Notebook: nanobody replacements against a DUF3144 domain-containing protein

An exposed phenylalanine in a loop near the start of the target was the most distinctive feature of this site. The target was a DUF3144 domain-containing protein from Oceanospirillaceae, and the binder was a nanobody. Every structure and every outcome below was computed by a model; none was measured at the bench.

Target sequence: MSTDENLFDEAFVEATNRLIEIANEMGAKYGDHKMGVAFIYAAARYNAYIAAGSVTDADELAGKRDKAVEYFTDRFRQLYDGNLQDYIANFDEYMGAAAEEEATAETAH
Starting nanobody: QVQLVESGGGLVQPGGSLRLSCAASGFTSSIFIWSWVRQAPGEGFEWVSSIVGRSLILDGDSAKGRFTTSRDDAKNTLYLQMSNLQPEDTGVYYCATHRLTGQILSEISWGQGTQVTVSS

Predicted structure:
């Protein structure tokens, strides 16, 4: 019997915002591309740990492998697409695109 | 700020259907997580369902197989289509949102709720 506590509560907000803060800090320090790859790896690794915790042995996990992969990839695809759509809809606000693009264009002369 | 107004609640017999609406106004373009949460008399809050981004629907146990959540971005409205309602579905149904503010999520914003009563 699963608990239906509010998944999107204050703790969820804190967790997601702190993870983004860490990613921004590491991206500034080590490069955005490397951090982007690291974040995807960490998400896959942690969620594999969660899937492993839901079973009692390796044979049971192996039996669920294909569905677990489908579940994770489908959820990630929809989350990523939703976030891209939000960036598209709010691009100038989030990225300062007009100012940054104009500044970049000016420095490109 | 986002303001949320729920509607569509009422009295219905067991097995009946209701469609709840949650109309949003204010800073609605950045609503990223949009949820239905309910509270039965004398109980805590129970998550019913959410839409994350535009298309990812996550349902709590109470919603699976019976409730369908959707959003209409042109009207800035979230819907909950409830079917096969039972007395245990009685409660106040709240709409709740999280906005993206840049890269991070806002604190939750709540509506005032709409009463659903399932009784013969």
């Amino acid at each position: 019997m699963s608990t239906d506590e509010n998944l999107f509560d204050e703790a969820f907000v804190e967790a997601t915002n702190r993870l983004i803060e860490i990613a921004n800090e590491m991206g500034a320090k080590y490069g955005d591309h490397k951090m982007g790859v690291a974040f995807i790896y960490a998400a896959a690794r942690y969620n594999a740990y969660i899937a492993a915790g839901s079973v009692t042995d390796a044979d049971e996990l192996a039996g669920k492998r294909d569905k677990a992969v489908e579940y994770f990839t489908d959820r990630f695809r929809q989350l990523y697409d939703g976030n891209l759509q939000d960036y598209i809809a709010n691009f100038d606000e989030y990225m300062g695109a007009a100012a940054e693009e104009e500044a970049t264009a000016e420095t490109a002369h | 700020q986002v303001q949320l107004v729920e509607s569509g609640g009422g009295l219905v017999q067991p097995g009946g259907s209701l469609r709840l609406s949650c109309a949003a106004s204010g800073f609605t373009s950045s609503i990223f997580i949009w949820s239905w949460v309910r509270q039965a008399p004398g109980e805590g809050f129970e998550w019913v369902s959410s839409i994350v981004g535009r298309s990812l629907i996550l349902d709590g146990d109470s919603a699976k197989g019976r409730f369908t959540t959707s959003r209409d971005d042109a009207k800035n409205t979230l819907y909950l289509q409830m079917s096969n309602l039972q007395p245990e579905d009685t409660g106040v149904y709240y709409c709740a949102t999280h906005r993206l503010t840049g890269q991070i999520l806002s604190e939750i914003s709540w509506g005032q709720g709409t009463q659903v009563t399932v009784s013969s």

Residues were numbered sequentially along each chain, so antibody numbering schemes do not apply. The phenylalanine was target Phe8. In the starting design, the binder's Ile33, Trp47, Ser50, Val52, Leu58 and His98 all lay against it. Binder CDR3 ran on toward target helix residues Phe12, Val13, Asn17 and Ile20, with Leu105 and Ile104 facing that stretch. On the other side, binder Phe32, Arg54 and Leu100 met a polar, acidic patch containing target Gly82, Asn83, Gln85 and Asp86. This design was the first baseline.

1. The first mutant combined L100V and L105R, both in CDR3. Predicted binding was far weaker, and the baseline stayed. Leu100 had rested on target Asp86, while Leu105 had packed against Phe12 and Val13 and hydrogen-bonded to Asn17 through its backbone. The model no longer placed either new side chain reliably. A charged arginine probably suited the greasy Phe12 and Val13 surface poorly, but the pair was not separated.

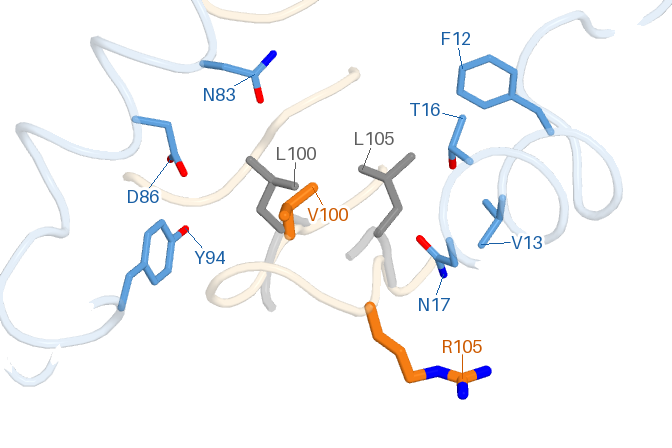
Close-up of L105R and L100V laid onto the earlier design's pose, with target residues Phe12, Val13, Thr16, Asn17, Asn83, Asp86 and Tyr94; old side chains are gray, new ones orange and target residues blue. These views use one predicted model apiece and draw its polar contacts as dashes; a bond that most other predictions lack is treated as absent in the text.

2. This mutant carried S29R and I33Y in CDR1, with I104T and E107H in CDR3. Together they were expected to hurt binding, and the baseline was kept. Ile33 had packed on target Phe8 and Ile104 on Asn17; Ser29 had only grazed Asp86 and Asn90, and Glu107 had no steady partner. With no dependable placement for the new side chains, the contacts could not say which replacement did the damage.

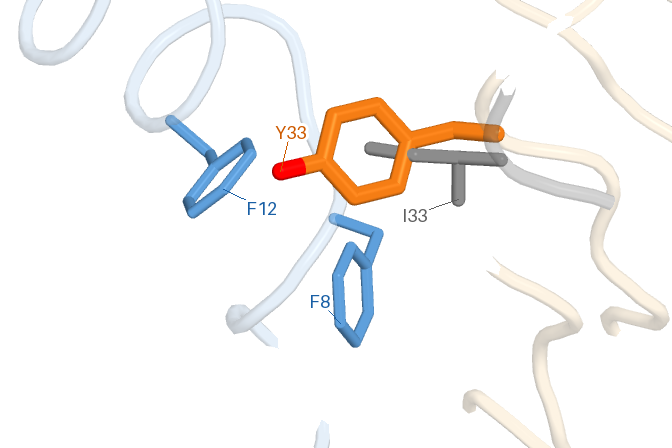
Close-up of I33Y beside target residues Phe8 and Phe12.

3. Here S50V in CDR2 was paired with L105V in CDR3. Predicted affinity fell, so the baseline did not change. Ser50 had sat against target Phe8; Leu105 had covered Phe12 and Val13 while its backbone bonded to Asn17. Valine is shorter than leucine and may have filled the space near Phe12 less well. That remained a guess, since both positions changed and neither was placed with confidence.

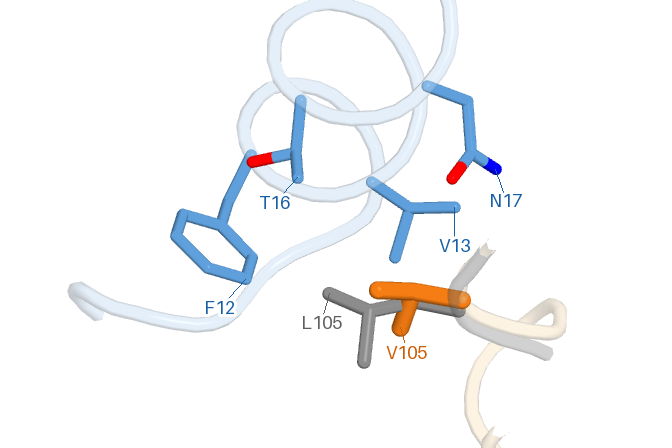
Close-up of L105V with target residues Phe12, Val13, Thr16 and Asn17.

4. A single replacement, L100D, was made in CDR3. It was computed to be strongly unfavorable, and the baseline stood. Leu100 had packed on target Asp86. Aspartate would have brought a second negative charge toward that acidic residue, so repulsion was a likely reason. The new side chain had no trustworthy modelled position, but this time the loss belonged to one replacement alone.

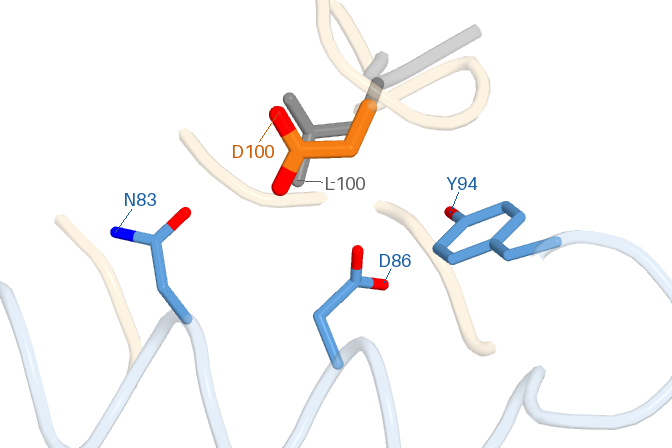
Close-up of L100D with target residues Asn83, Asp86 and Tyr94.

5. The next mutant had only G102L, also in CDR3. Predicted binding was weaker, and the baseline was retained. Gly102 had made no more than light contact with target Tyr94. Leucine offered more hydrophobic surface, but its bulk may have been hard to accommodate where glycine had been. The model gave no reliable placement to confirm this.

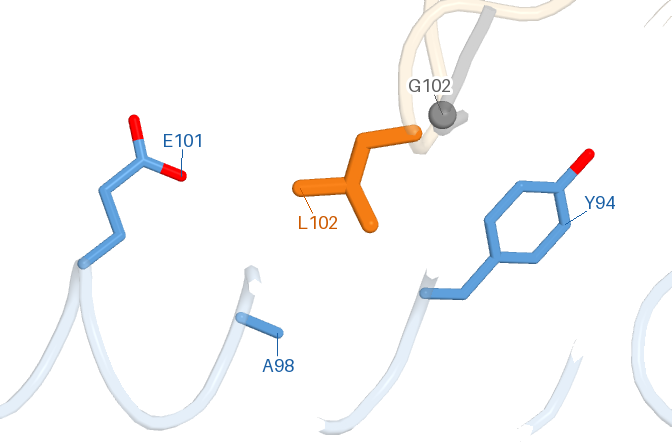
Close-up of G102L with target residues Tyr94, Ala98 and Glu101.

6. This mutant joined V52L in CDR2 to L100Y, G102L and S106W in CDR3. Predicted affinity dropped sharply, leaving the baseline as it was. Val52 had packed on target Phe8 and Leu79, and Leu100 on Asp86; Gly102 and Ser106 had lightly approached Tyr94 and Val13. G102L had already been unfavorable alone, so it may have contributed here. The shares of the other, mostly bulkier, side chains could not be separated, and none was placed securely.

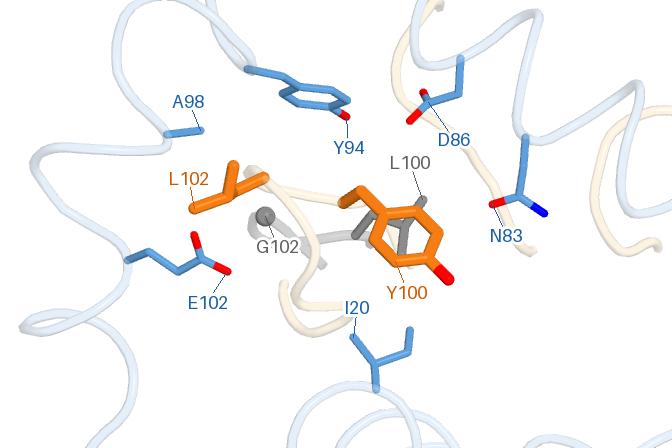
Close-up of L100Y and G102L with target residues Ile20, Asn83, Asp86, Tyr94, Ala98 and Glu102.

7. S29N in CDR1 was tested with L100F in CDR3. Predicted binding was essentially unchanged, and the baseline was not replaced. Asn29 still only skimmed the helix near target Asp86, Ala89 and Asn90. Phe100 gave up Leu100's packing on Asp86 and settled against Tyr94 instead, a plausible aromatic match. Binder Ile108 also gained contact with Asp9. The exchange of partners may explain the lack of net change.

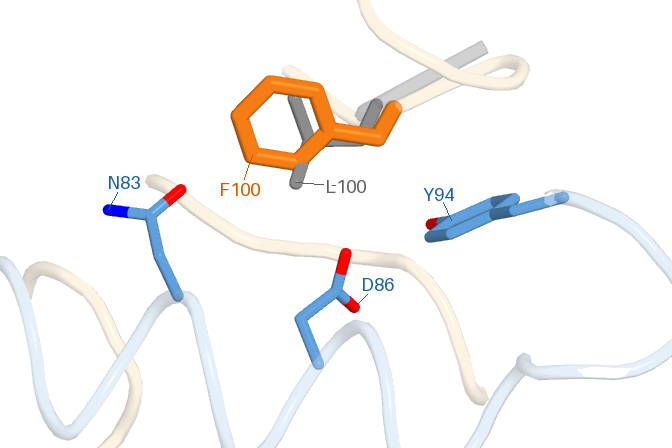
Close-up of L100F with target residues Asn83, Asp86 and Tyr94.

8. I104Y was the sole replacement in this CDR3 mutant. Predicted binding was stronger, and the mutant became the new baseline. Ile104 had packed on target Asn17; Tyr104 kept that contact and added Ile20. The larger aromatic side chain probably covered more of this helix face, while its hydroxyl suited the polar surroundings.

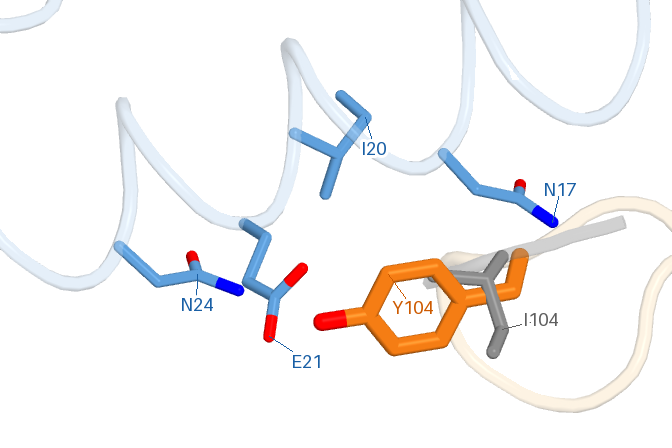
Close-up of I104Y with target residues Asn17, Ile20, Glu21 and Asn24.

9. With Tyr104 in place, L58W was introduced in CDR2. It was computed to be neutral, so the baseline held. Leu58 had packed on target Phe8 and Arg75; Trp58 kept both and reached Leu7. Elsewhere, binder Val37 lost its packing on Asn6, and the backbone of binder Leu56 lost its hydrogen bond to Gln78. Those losses may have offset the broader aromatic surface.

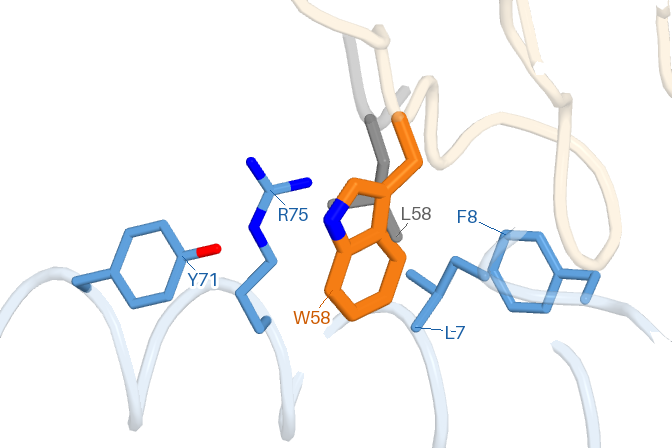
Close-up of L58W with target residues Leu7, Phe8, Tyr71 and Arg75.

10. L56H, again in CDR2, was tried by itself. It was expected to hurt, and the baseline was kept. Leu56 had packed on target Arg75, Gln78 and Leu79, with a backbone hydrogen bond to Gln78; His56 retained only packing on Gln78. Binder Arg54 and Ser55 also lost contacts with Gln85 and Gln78, respectively. Gains by Leu105 at Thr16 and Ile108 at Glu10 evidently did not compensate. The smaller hydrophobic contact was a likely cost.

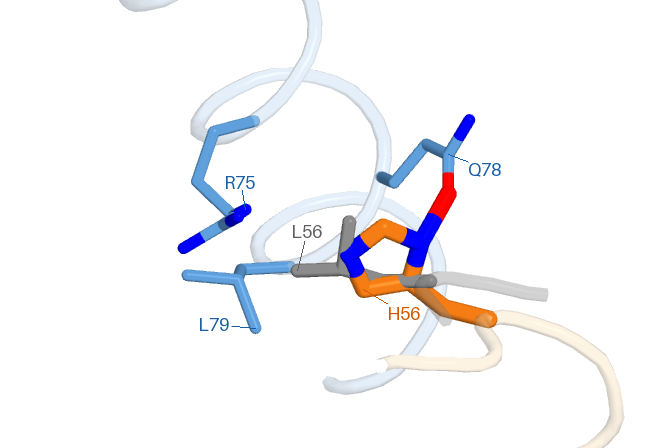
Close-up of L56H with target residues Arg75, Gln78 and Leu79.

11. This mutant brought L56H and L58W together with H98I and L100R. Predicted affinity rose, and all four replacements passed into the new baseline. His56 now hydrogen-bonded to target Asp81, and Trp58 to Gln78. Ile98 gave up His98's hydrogen bond to the backbone of Phe8 but packed on Phe8 and Val13. Arg100 formed a salt bridge with Asp86, a natural pairing of opposite charges. Since L56H had looked unfavorable alone and L58W neutral, the gain probably came from the newer replacements or from the combination; the test did not distinguish these.

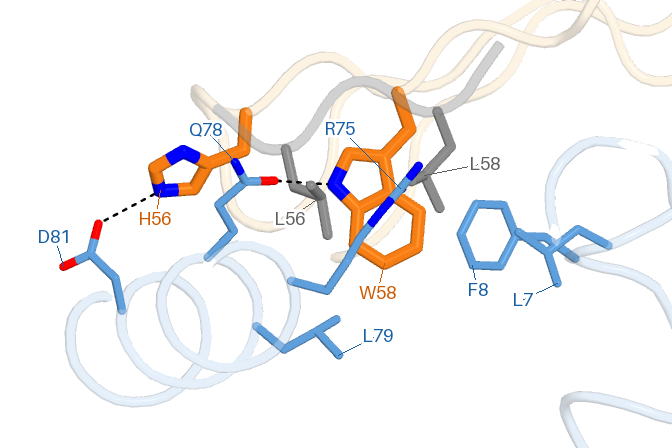
Close-up of L58W and L56H with target residues Leu7, Phe8, Arg75, Gln78, Leu79 and Asp81.

12. G53S in CDR2 was combined with Y104R in CDR3. Predicted binding showed no real change, and the baseline remained. Ser53 hydrogen-bonded to the backbone of target Gln78. Arg104 still packed on Asn17 but lost Tyr104's contacts with Ile20 and Glu21 and its hydrogen bond to Asn24. Binder Arg100 gained hydrogen bonds at Gly82 and Asn83, while Phe32 left those same residues and His56 lost Asp81. Gains and losses plausibly balanced.

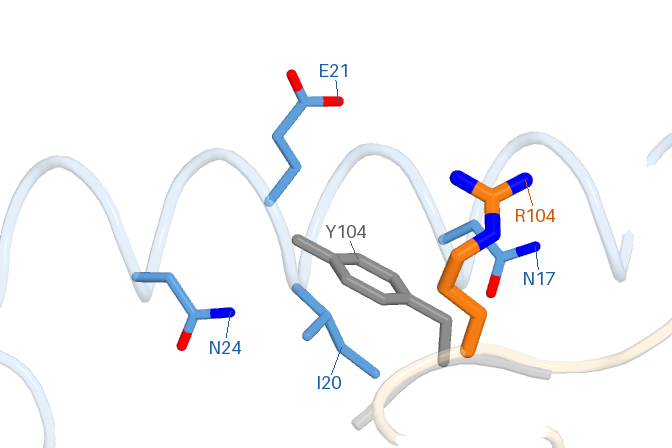
Close-up of Y104R with target residues Asn17, Ile20, Glu21 and Asn24.

13. I108P was a lone replacement near the end of CDR3. Its computed effect was neutral, and the baseline was unchanged. Pro108 kept Ile108's packing on target Asp9 and Glu10, which fits the flat result. Leu105 gained Val13, but Trp47 lost Phe8, and binder Asp61 and Glu107 came near the like-charged Asp4 and Glu10.

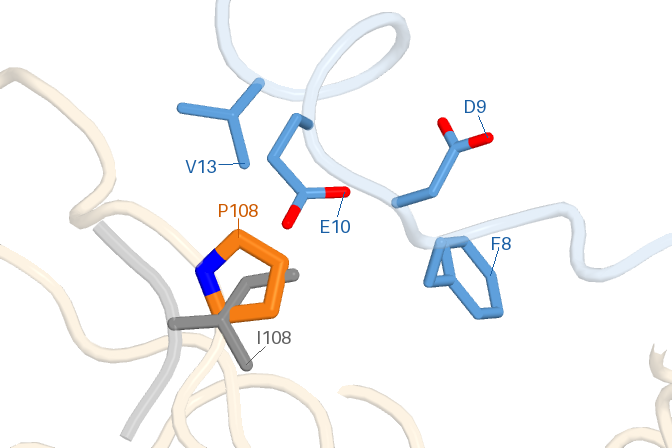
Close-up of I108P with target residues Phe8, Asp9, Glu10 and Val13.

14. W58L returned CDR2 position 58 to leucine. Predicted binding was weaker, and the baseline kept its tryptophan. Leu58 still packed on target Phe8 and Arg75 and touched Gln78, but Trp58's packing on Leu7 and Leu79 and its hydrogen bond to Gln78 were gone. Binder Ile33 also lost Phe12. The smaller, nonpolar side chain probably could not replace tryptophan's combined packing and polar contact in this setting.

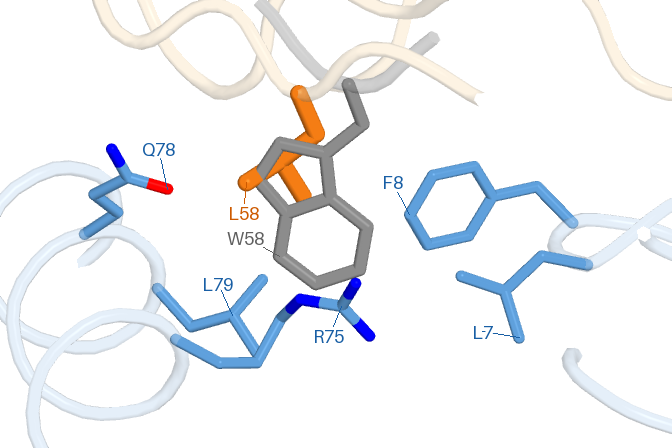
Close-up of W58L with target residues Leu7, Phe8, Arg75, Gln78 and Leu79.

15. F32V, I33Y, G53R and R100K were combined across the three binding loops. The set was predicted to bind far more weakly, and the baseline survived. Tyr33 left target Phe8 and Phe12, making only slight contact with Leu79 and Asn83. Arg53 formed a salt bridge with Asp86, but Lys100 lost the one Arg100 had made and packed on Tyr94. Binder Val52 also lost Phe8. Loss of hydrophobic packing around Phe8 was a plausible factor, though no single replacement could be blamed.

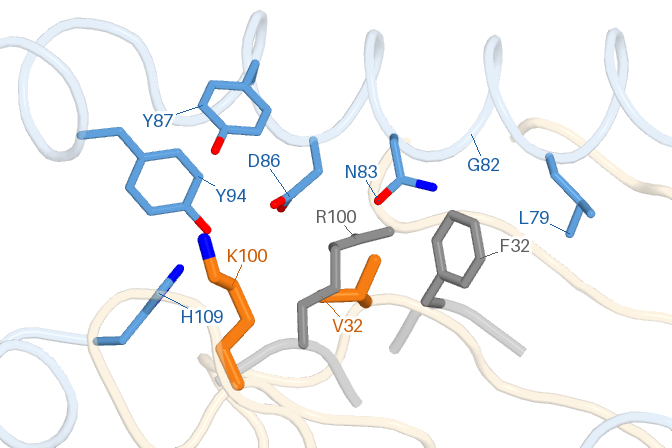
Close-up of R100K and F32V with target residues Leu79, Gly82, Asn83, Asp86, Tyr87, Tyr94 and His109.

16. This mutant held I33V, V52T, I98E and I108L. Predicted affinity fell steeply, and the baseline stayed in force. Ile33 had packed on target Phe8 and Phe12, Val52 on Phe8, Ile98 on Phe8 and Val13, and Ile108 on Asp9 and Glu10. Placing a charged glutamate against Phe8 and Val13 was a likely problem, but the replacements came together and none had a dependable pose.

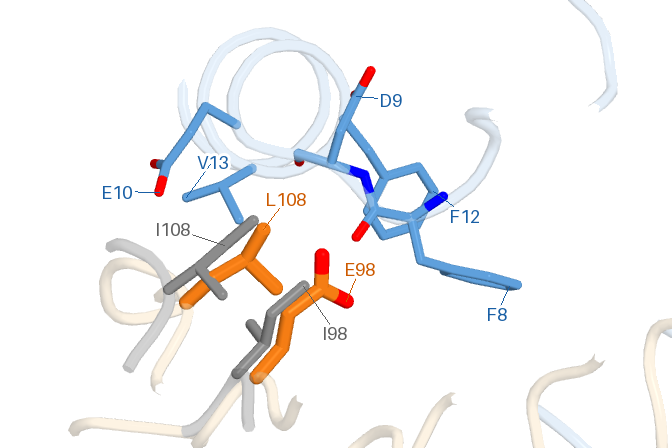
Close-up of I108L and I98E with target residues Phe8, Asp9, Glu10, Phe12 and Val13.

17. F32M in CDR1 was joined to G53A in CDR2. The pair was computed to be favorable and was carried into the baseline. Met32 packed on target Asn83 and Asp86, exchanging Phe32's contact with Gly82 for one with Asp86. Ala53 packed on Leu79 and Gly82, where Gly53 had barely reached; its added methyl group may have helped. Binder Ser30 gained hydrogen bonds to Asp86 and Asn90, and Arg54 packed on Asp86, although Arg100 left that residue and Trp58 left Leu7. The two replacements' effects were not separated.

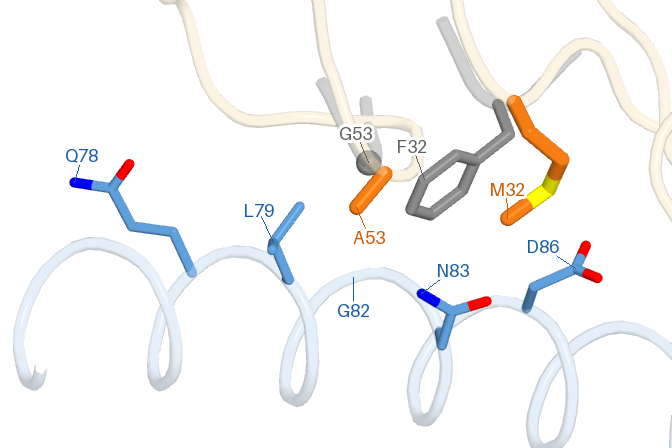
Close-up of F32M and G53A with target residues Gln78, Leu79, Gly82, Asn83 and Asp86.

The last mutant was the best overall, with predicted binding far stronger than the starting design's. It carried F32M, G53A, L56H, L58W, H98I, L100R and I104Y.

Final nanobody: QVQLVESGGGLVQPGGSLRLSCAASGFTSSIMIWSWVRQAPGEGFEWVSSIVARSHIWDGDSAKGRFTTSRDDAKNTLYLQMSNLQPEDTGVYYCATIRRTGQYLSEISWGQGTQVTVSS

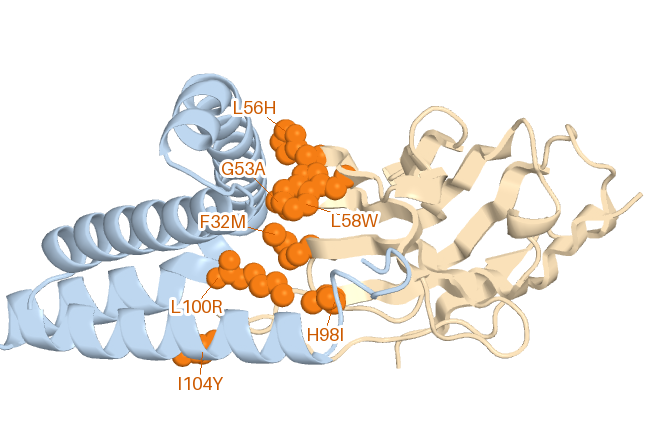
The whole final complex, with the target pale blue, the binder pale orange and the side chains that differ from the start shown as orange spheres.

What the predictions favored was a hydrophobic grip on target Phe8, supported by polar contacts around it. Binder Ile33, Trp47, Val52, Trp58 and Ile98 supplied much of that grip. Tryptophan at 58 was neutral when first added but better than leucine in the later baseline, so its value appeared to depend on its neighbors. Histidine at 56 likewise hurt alone yet belonged to a favorable combination.

Along the target helix, position 104 favored tyrosine over isoleucine, with contacts to Asn17, Ile20, Glu21 and Asn24 in the final model. Arginine there was tolerated alongside G53S. Leu105 was best left alone: its replacements appeared only in losing mutants, though always with other changes.

Near target Asp86, the predictions favored positive charge and disfavored negative charge. Aspartate at 100 was strongly unfavorable, while arginine arrived in a successful group. In the final model Arg54 made the salt bridge to Asp86, and Arg100 packed on Tyr94. Small residues suited position 53, where alanine joined a favorable pair. Leucine at 102 was best avoided, and charge facing Phe8 and Val13 looked risky, though that warning rested on a combined mutant.